How can a small helical protein grip a surface that is crowded with charge? This site on the ferric uptake regulation protein mixes arginines, lysine and acidic residues with small polar and hydrophobic side chains. Water suits much of that surface well, so a binder has to repay the cost of displacing it.

The target sequence was: MAKPIMQRLQAQGVRLTDQRRTIAAVLEDADDHPDVEELHARANARDARISLATVYRTVKLFQEAGILDRLEFGDGRARFEDSQRAHHDHLIDMDTGEVIEFIDPDIEALQEKIARRLGYRLEGHRLELLGRKIKD

The starting design, a minibinder of 87 residues, was: SAERRRRRIRRRFRRRLEKVLEEYEVKFNRLEDLLEEAEEEGGEGSEEEIRLLKEAIDALDKEADPEVRDLLAEYEREMEEVDREEQ

Predicted structure:
Amino acid sequence: MAKPIMQRLQAQGVRLTDQRRTIAAVLEDADDHPDVEELHARANARDARISLATVYRTVKLFQEAGILDRLEFGDGRARFEDSQRAHHDHLIDMDTGEVIEFIDPDIEALQEKIARRLGYRLEGHRLELLGRKIKD
Amino acid sequence: SAERRRRRIRRRFRRRLEKVLEEYEVKFNRLEDLLEEAEEEGGEGSEEEIRLLKEAIDALDKEADPEVRDLLAEYEREMEEVDREEQ
């Protein structure tokens, strides 16, 4: 079970202001991949003083601390997720920017096999597929 | 190609945003450091200092926020133009 975002931020030495705590709580509660405007709306609902600039500053800080991963694909907006969520891969809809989560055991097994063949123990990976919806 | 134009727009936006954030980051960090020190010291003398520091942080944020919003609005306009031209 992954540690809470707030604990991991503290372990990385990140100073937790009241506003950063609010944004961290919003991220902890998220079950999707919000962009900055979505994060701002949720954070602002909890603390009306949280500005868009503060959210940008904060996600940059959390990303630099290794707490958030940034998803940058297609013509959409940058989206964010907790770097320690249970592993999954991403398919990015190039037209909408929607992020579809998936896990495929055959892909996982192949990645481990390739790493072992090259003499490495696989410690992690990122796989992002880019695509467009197939139209009927 | 539209994808090449989108990458250029994104790269330019990221660079400009980072420059704006860096411009304010030093000032924010200093104010936040002073606030943390005042909060750790406590006492009656610290209450007014804490209030003034929070007000200074809020004022700095109000100064920074329009610059960030303007950059985002420009980025969104440029992306919408690429989307329209692709159609």

Every structure and outcome here was predicted by computer, and none was tested at the bench. Each trial made one or more swaps in the incumbent, the best binder design up to that point, and was judged against it.

## Trial 1: D61N

We began on the binder's second helix, where D61 hydrogen-bonded to the target's S51 and T54. The swap D61N was disfavored by the calculation, and the starting design stayed. Asparagine kept both partners and also rested against S51, so lost contacts did not explain the result. Perhaps a charged carboxylate accepted those hydrogen bonds better than a neutral amide.

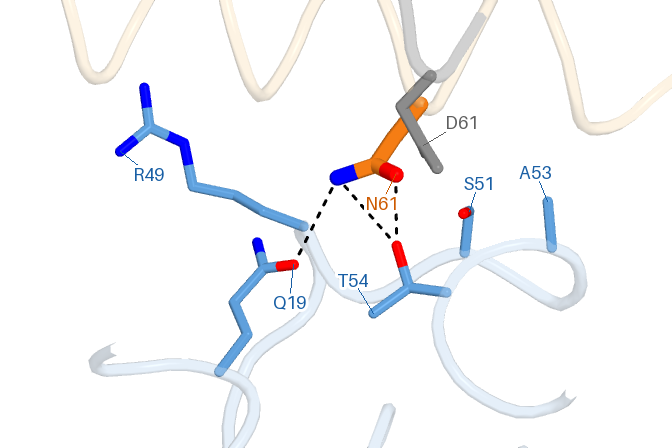
D61N, with the old side chain in gray, the new one in orange, and target residues Q19, R49, S51, A53 and T54 in blue. The close-ups each come from a single predicted structure, whose polar contacts are dashed; the text follows the consensus of the predictions, so the two can differ.

## Trial 2: L17H

On the first helix, L17H replaced a leucine that lay against the target's Y56. This was predicted to be very damaging. The binder could no longer be placed reliably, plausibly because polar histidine was a poor substitute for a greasy side chain against the tyrosine ring.

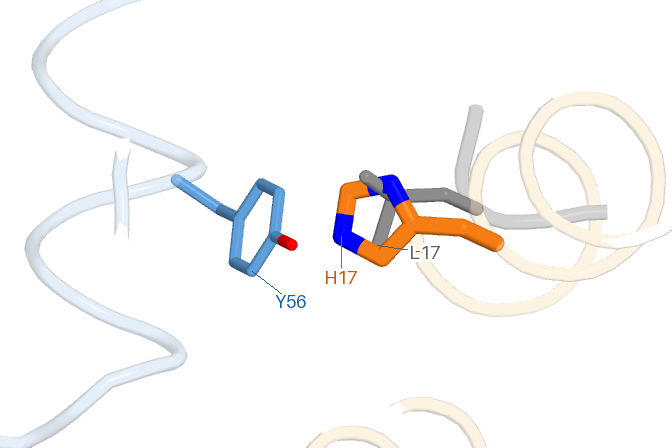
L17H beside the target's Y56.

## Trial 3: R6I

R6I changed an arginine early in the first helix that only grazed the target's G74. The swap was predicted to be tolerated, with no real gain, and was not kept. Isoleucine found no lasting partner, suggesting that this position contributed little to the interface.

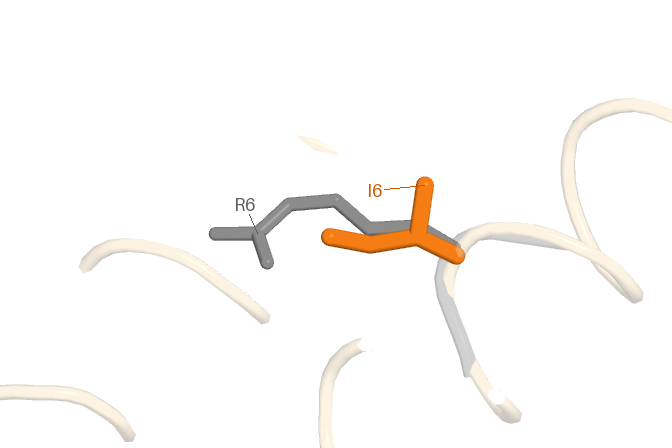
R6I, with the old binder laid onto the new pose and no target residue near enough to draw.

## Trial 4: F13Y, D65E, M79N, D83E

F13Y, D65E, M79N and D83E came together. The binder's D65 sat against the target's S51 and A53 and hydrogen-bonded to the backbone of L52 and A53. F13 and M79 merely brushed the target's Y56 and D75, respectively, and D83 had no regular partner. The variant was inferior by the score, and its placement was uncertain. Lengthening the closely fitted D65 was the natural suspect, although no swap was isolated.

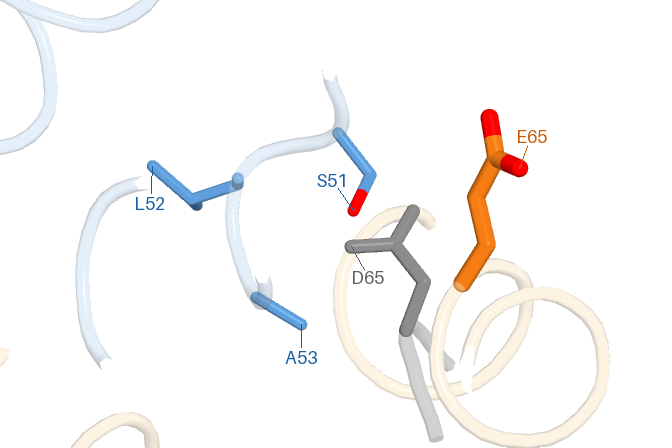
D65E with the target's S51, L52 and A53.

## Trial 5: L72K

L72K replaced a second-helix leucine that leaned on the target's E37. The calculation favored it, and it became the incumbent. Lysine preserved the packing and added a salt bridge to E37. Its hydrocarbon stem probably did the leucine's job while its charged tip answered the acid.

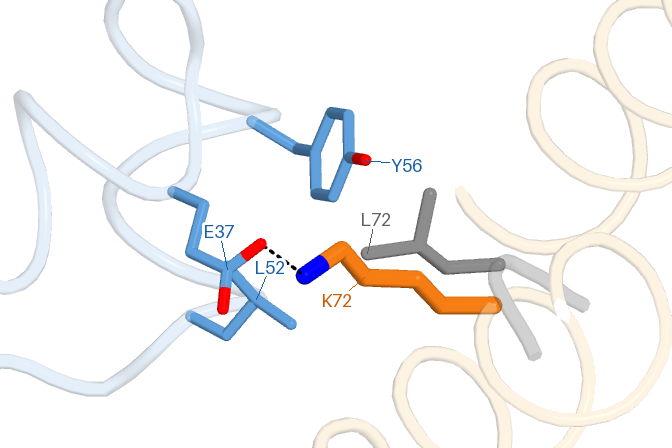
L72K among the target's E37, L52 and Y56.

## Trial 6: D65N

D65N neutralized the aspartate that nestled against the target's S51 and A53 and bonded to the backbone of L52 and A53. It was predicted to be damaging and was dropped. Asparagine retained the packing and the bond to A53 but lost the bond to L52. A carboxylate can accept hydrogen bonds at both oxygens, whereas an amide replaces one with a donor, which likely suited this backbone less well.

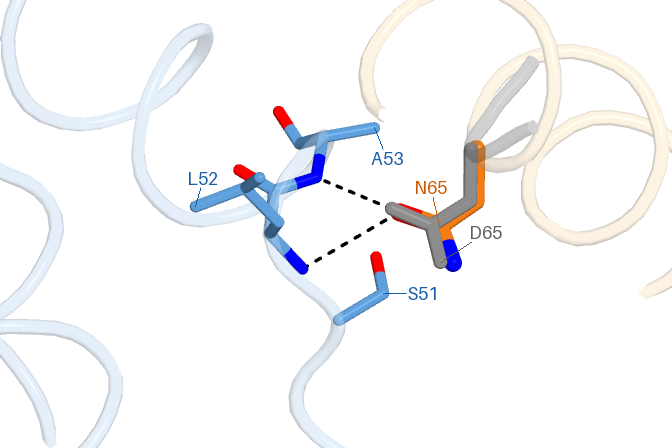
D65N next to the target's S51, L52 and A53.

## Trial 7: E32Y

Back on the first helix, E32Y removed a glutamate that formed salt bridges with the target's R20 and R57. The variant was far superior by the score and took over as incumbent, carrying K72 with it.

Tyrosine settled against the target's R15 and T17. Elsewhere, the binder's L21 gained packing with the target's R57 and K60, and the binder's E18 with K60. The binder's E39 lost its salt bridge to the target's R15, and V68 its contact with the target's L52. A broad ring can lie well along an arginine, and the benefit may have come both from that fit and from the helix settling differently.

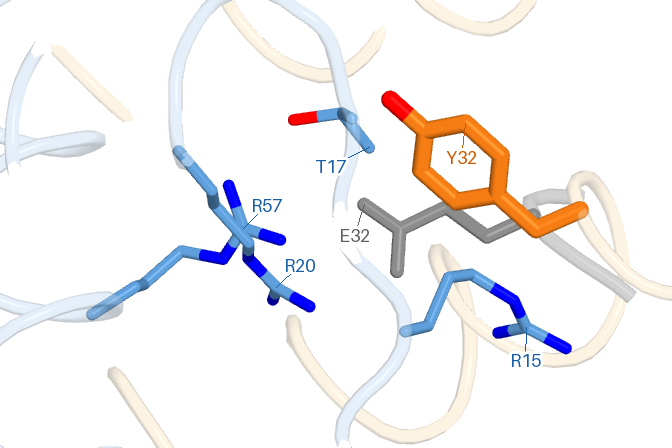
E32Y with the target's R15, T17, R20 and R57.

## Trial 8: E25D, D33K, D58L, D65E

This trial combined E25D, D33K, D58L and D65E. In the incumbent, E25 paired with the target's R20 and R57, D33 paired with its R15, D58 skimmed its R49, and D65 held its L52 and A53 backbone. The calculation strongly disfavored the set and gave no dependable pose. Putting lysine beside an arginine could have caused repulsion, and resizing E25 and D65 could have spoiled their reach, but the blame could not be divided.

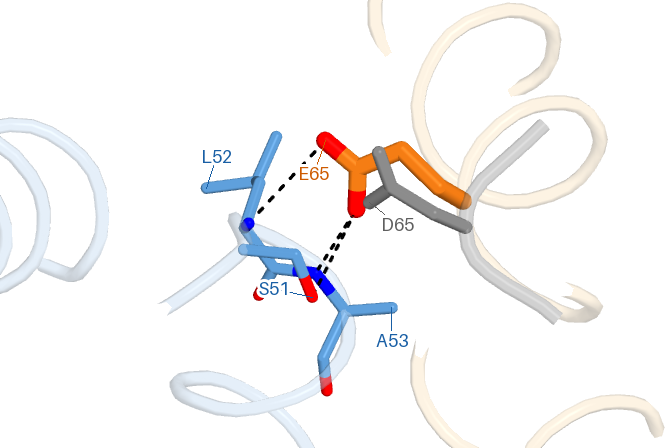
D65E beside the target's S51, L52 and A53.

## Trial 9: D65N

D65N returned, now in the design bearing Y32, where the aspartate still bonded to the backbone of the target's L52 and A53. Here it was far inferior by the score. No trustworthy arrangement of the complex emerged, suggesting that the improved first helix had not relieved the need for this carboxylate.

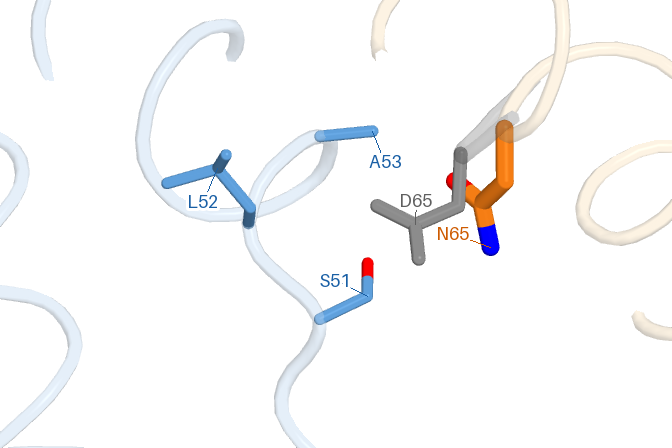
D65N, laid onto the earlier design's pose, with the target's S51, L52 and A53.

## Trial 10: Y32H

Y32H put a smaller, more polar ring where tyrosine covered the target's R15 and T17. The predicted damage was large. Histidine reached R15 but not T17, and the binder's R14 and F28 lost their packing against the target's R70 and R57, respectively. Being aromatic was apparently not enough at this position.

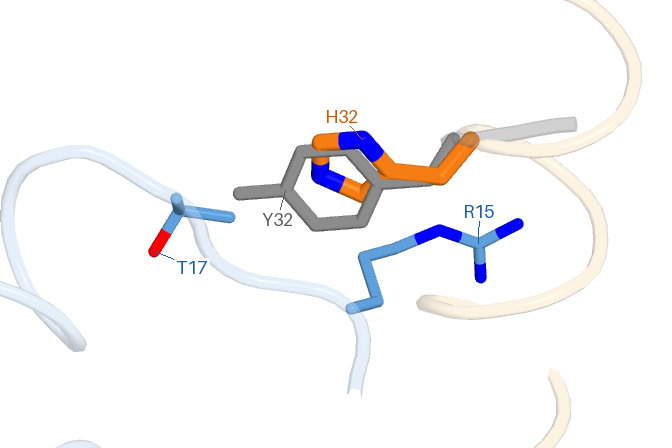
Y32H near the target's R15 and T17.

## Trial 11: L21Y

L21Y enlarged a first-helix leucine tucked among the target's Y56, R57 and K60. This swap was heavily disfavored by the calculation. The binder's position became uncertain, perhaps because a space that fitted leucine could not take a long, rigid ring.

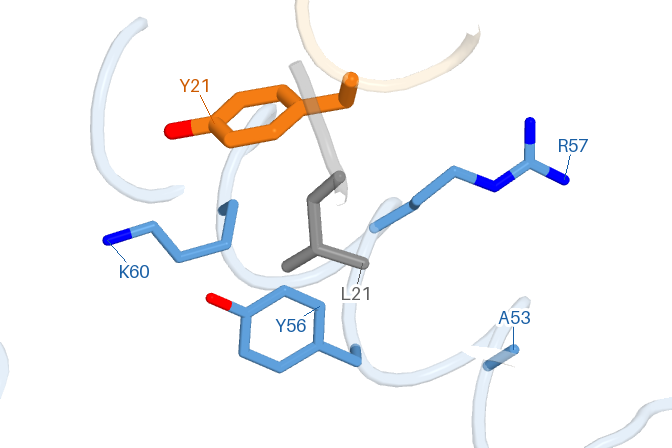
L21Y among the target's A53, Y56, R57 and K60.

## Trial 12: E25R, Y32D, R69Y, K72Y

E25R, Y32D, R69Y and K72Y altered both helices. E25 had bridged the target's R20 and R57, Y32 had covered its R15 and T17, R69 had rested on its L52, and K72 had paired with its E37. Together the swaps were predicted to be severely damaging. With no reliable pose to inspect, any of them could have been responsible, including the charge reversal facing the target's arginines.

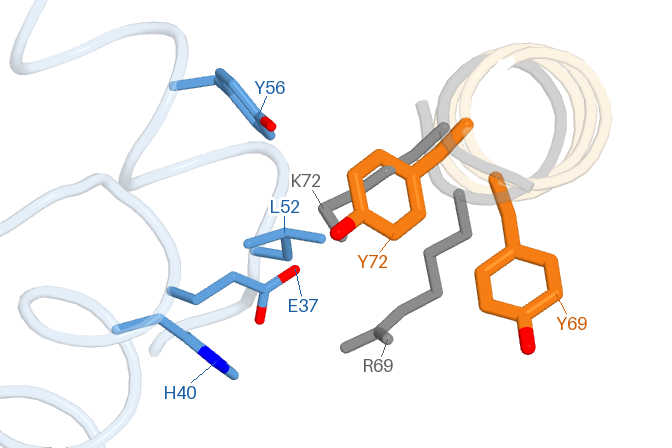
K72Y and R69Y, laid onto the earlier design's pose, with the target's E37, H40, L52 and Y56.

## Trial 13: Y32F

Y32F removed only the hydroxyl from the ring lying on the target's R15 and T17. By the score, the result was far inferior, so tyrosine stayed. Phenylalanine kept both contacts, while the binder's R14 lost its packing against the target's R70. The hydroxyl seemed to matter, possibly by suiting these polar surroundings, but the contacts did not explain so large a drop.

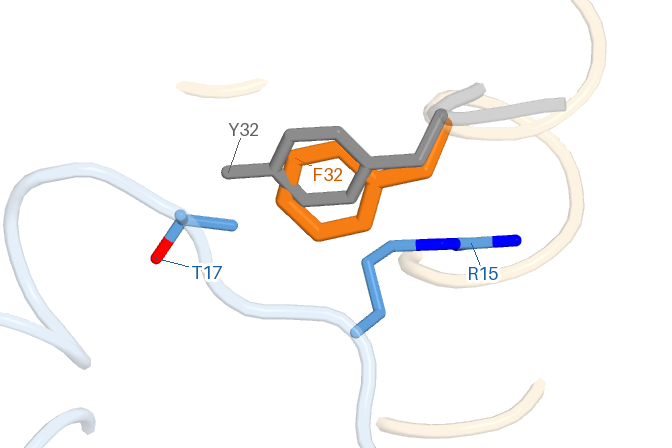
Y32F beside the target's R15 and T17.

## Trial 14: R14Q, E18N, E22D, M79L

Next came R14Q, E18N, E22D and M79L. The binder's R14 formed a salt bridge with the target's E72 but also pressed against its like-charged R70. E18 and E22 both lay against the target's K60, with E22 forming a salt bridge there while sitting near the target's acidic E64. M79 had no consistent contact. The combination was predicted to be advantageous, and all four swaps entered the incumbent.

Q14 only grazed R70, N18 still touched K60, and D22 kept both the salt bridge and the acidic neighbor. L79 brushed the target's D75 and G76. Relief of the repulsion between arginines was a plausible reason, but no single swap could claim the credit.

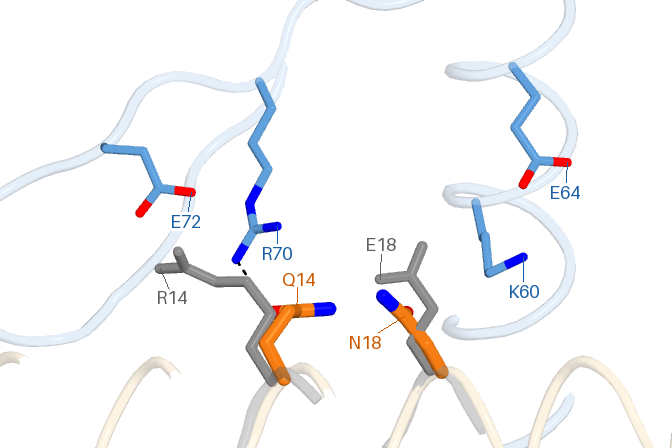
R14Q and E18N with the target's K60, E64, R70 and E72.

## Trial 15: I57Q

I57Q changed an isoleucine on the binder's second helix that made no sustained contact with the target. The calculation disfavored it sharply. Glutamine made none either, yet the interface changed. The binder's E36, D61 and D65 lost interactions with the target's R15, S51 and A53, respectively, while the binder's F28 and N29 gained some around the target's R15, T17 and R20. Isoleucine may have helped hold the binder's helices in register.

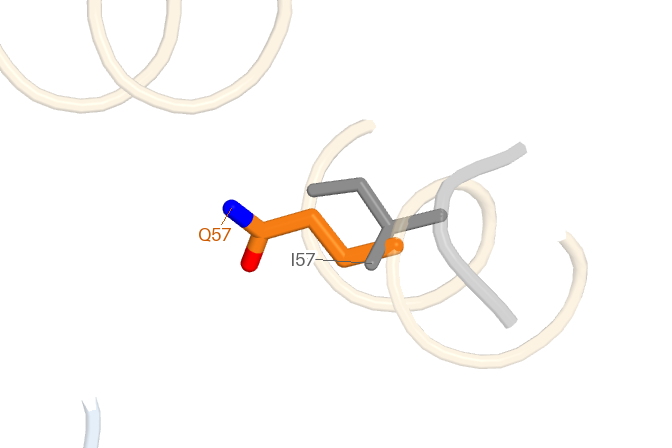
I57Q, with no target residue near enough to draw.

## Trial 16: E55R

E55R reversed a charge on the same helix, at another position without a regular target partner. The score was essentially unchanged, and the incumbent stayed. Arginine also remained out of contact, presumably facing solvent, where either charge would serve.

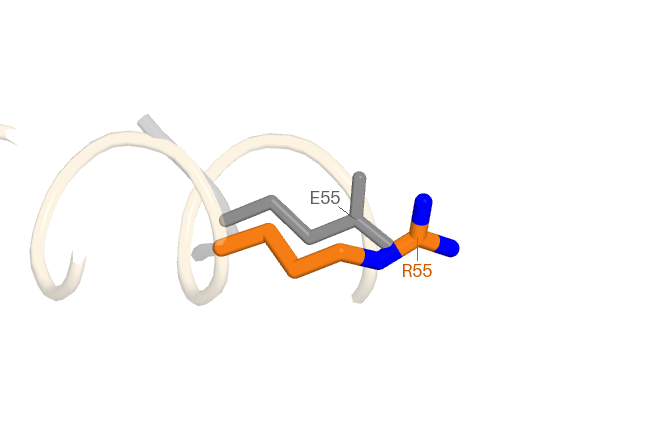
E55R, with no target residue within drawing range.

## Trial 17: F13K, L17I, E25D, E36Q

F13K, L17I, E25D and E36Q all fell on the first helix. F13 had skimmed the target's Y56 and L17 had packed against it, while E25 had paired with the target's R20 and R57, and E36 with its R15. This group was predicted to be highly damaging.

The binder shifted. I17 still met Y56, but K13 paired with the target's E37, D25 turned to its K60, and Q36 had no stable partner. The binder's R7 and R10 reached the target's loop at G74 and D75, while N18 and L21 came away from K60. The new contacts apparently did not repay the lost ones, though which swap drove the shift was unclear.

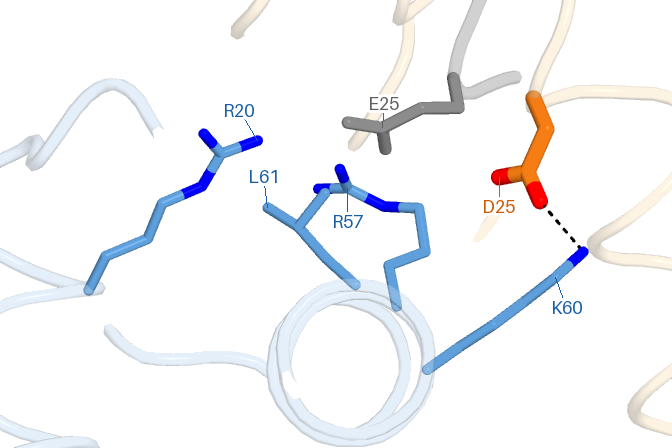
E25D with the target's R20, R57, K60 and L61.

## Trial 18: Y24F, Y32S, D65A, V68T

Y24F, Y32S, D65A and V68T were made together. Y24 had lightly touched the target's R57, Y32 had covered its R15 and T17, D65 had held its L52 and A53 backbone, and V68 had sat against its A53 and Y56. The variant proved far inferior by the score.

The binder adopted a different pose, with F24 against the target's L52, A53 and Y56. S32 had no lasting contact, and A65 and T68 only grazed the target's H40 and E37, respectively. Losing an anchor on each helix probably undid the original arrangement.

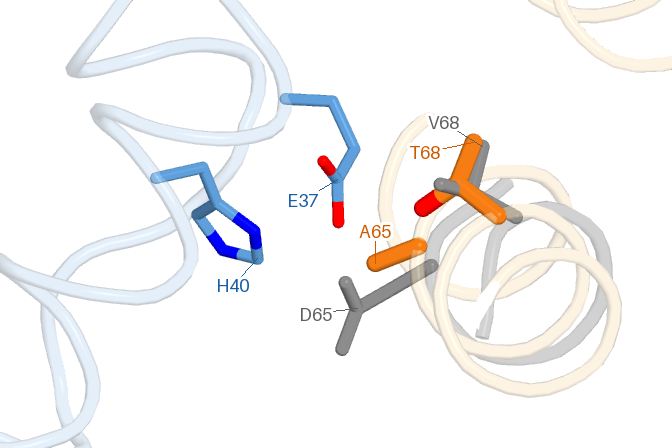
D65A and V68T, with the old binder laid onto the new pose, near the target's E37 and H40.

## Trial 19: E25W

E25W placed tryptophan where glutamate bridged the target's R20 and R57. It was strongly disfavored by the calculation, and the incumbent stood. No convincing pose remained, likely because the swap removed a complementary charge and added bulk. Trading an acid for a ring had helped at binder position 32, but that lesson did not transfer along the helix.

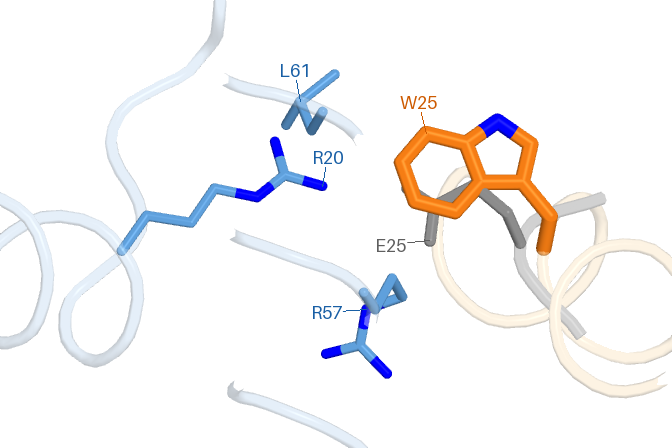
E25W with the target's R20, R57 and L61.

## The resulting design

The best design was the incumbent from trial 14, which carried R14Q, E18N, E22D, E32Y, L72K and M79L. It was far superior to the start by the score, and its interface was predicted with confidence.

Its sequence was: SAERRRRRIRRRFQRRLNKVLDEYEVKFNRLYDLLEEAEEEGGEGSEEEIRLLKEAIDALDKEADPEVRDLKAEYERELEEVDREEQ

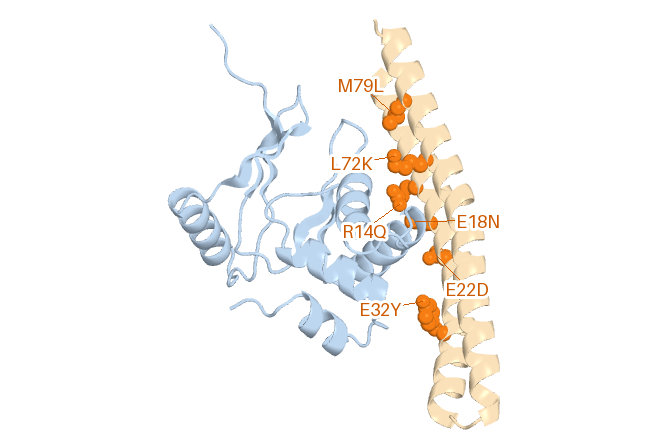
The whole final complex, with the target in pale blue, the binder in pale orange, and side chains that differ from the start as orange spheres.

So what did this target want from a binder? On the first helix, the predictions favored leucines at 17 and 21 against the target's Y56, glutamate at 25 between its R20 and R57, and specifically tyrosine at 32 over its R15 and T17. Acids at binder positions 33 and 36 paired with R15, although neither was tested alone. A neutral residue at 14, near the target's R70, was favored as part of a group.

On the second helix, the predictions favored aspartate at 61 for the target's S51 and T54, aspartate at 65 for its L52 and A53 backbone, and lysine at 72 for its E37. The binder's V68 and R69 supplied packing in between, and its I57 mattered despite lying off the interface.

The swaps to avoid, according to the same predictions, were amides in place of those two aspartates, histidine at 17, bulky rings at 21 or 25, histidine or phenylalanine at 32, and glutamine at 57.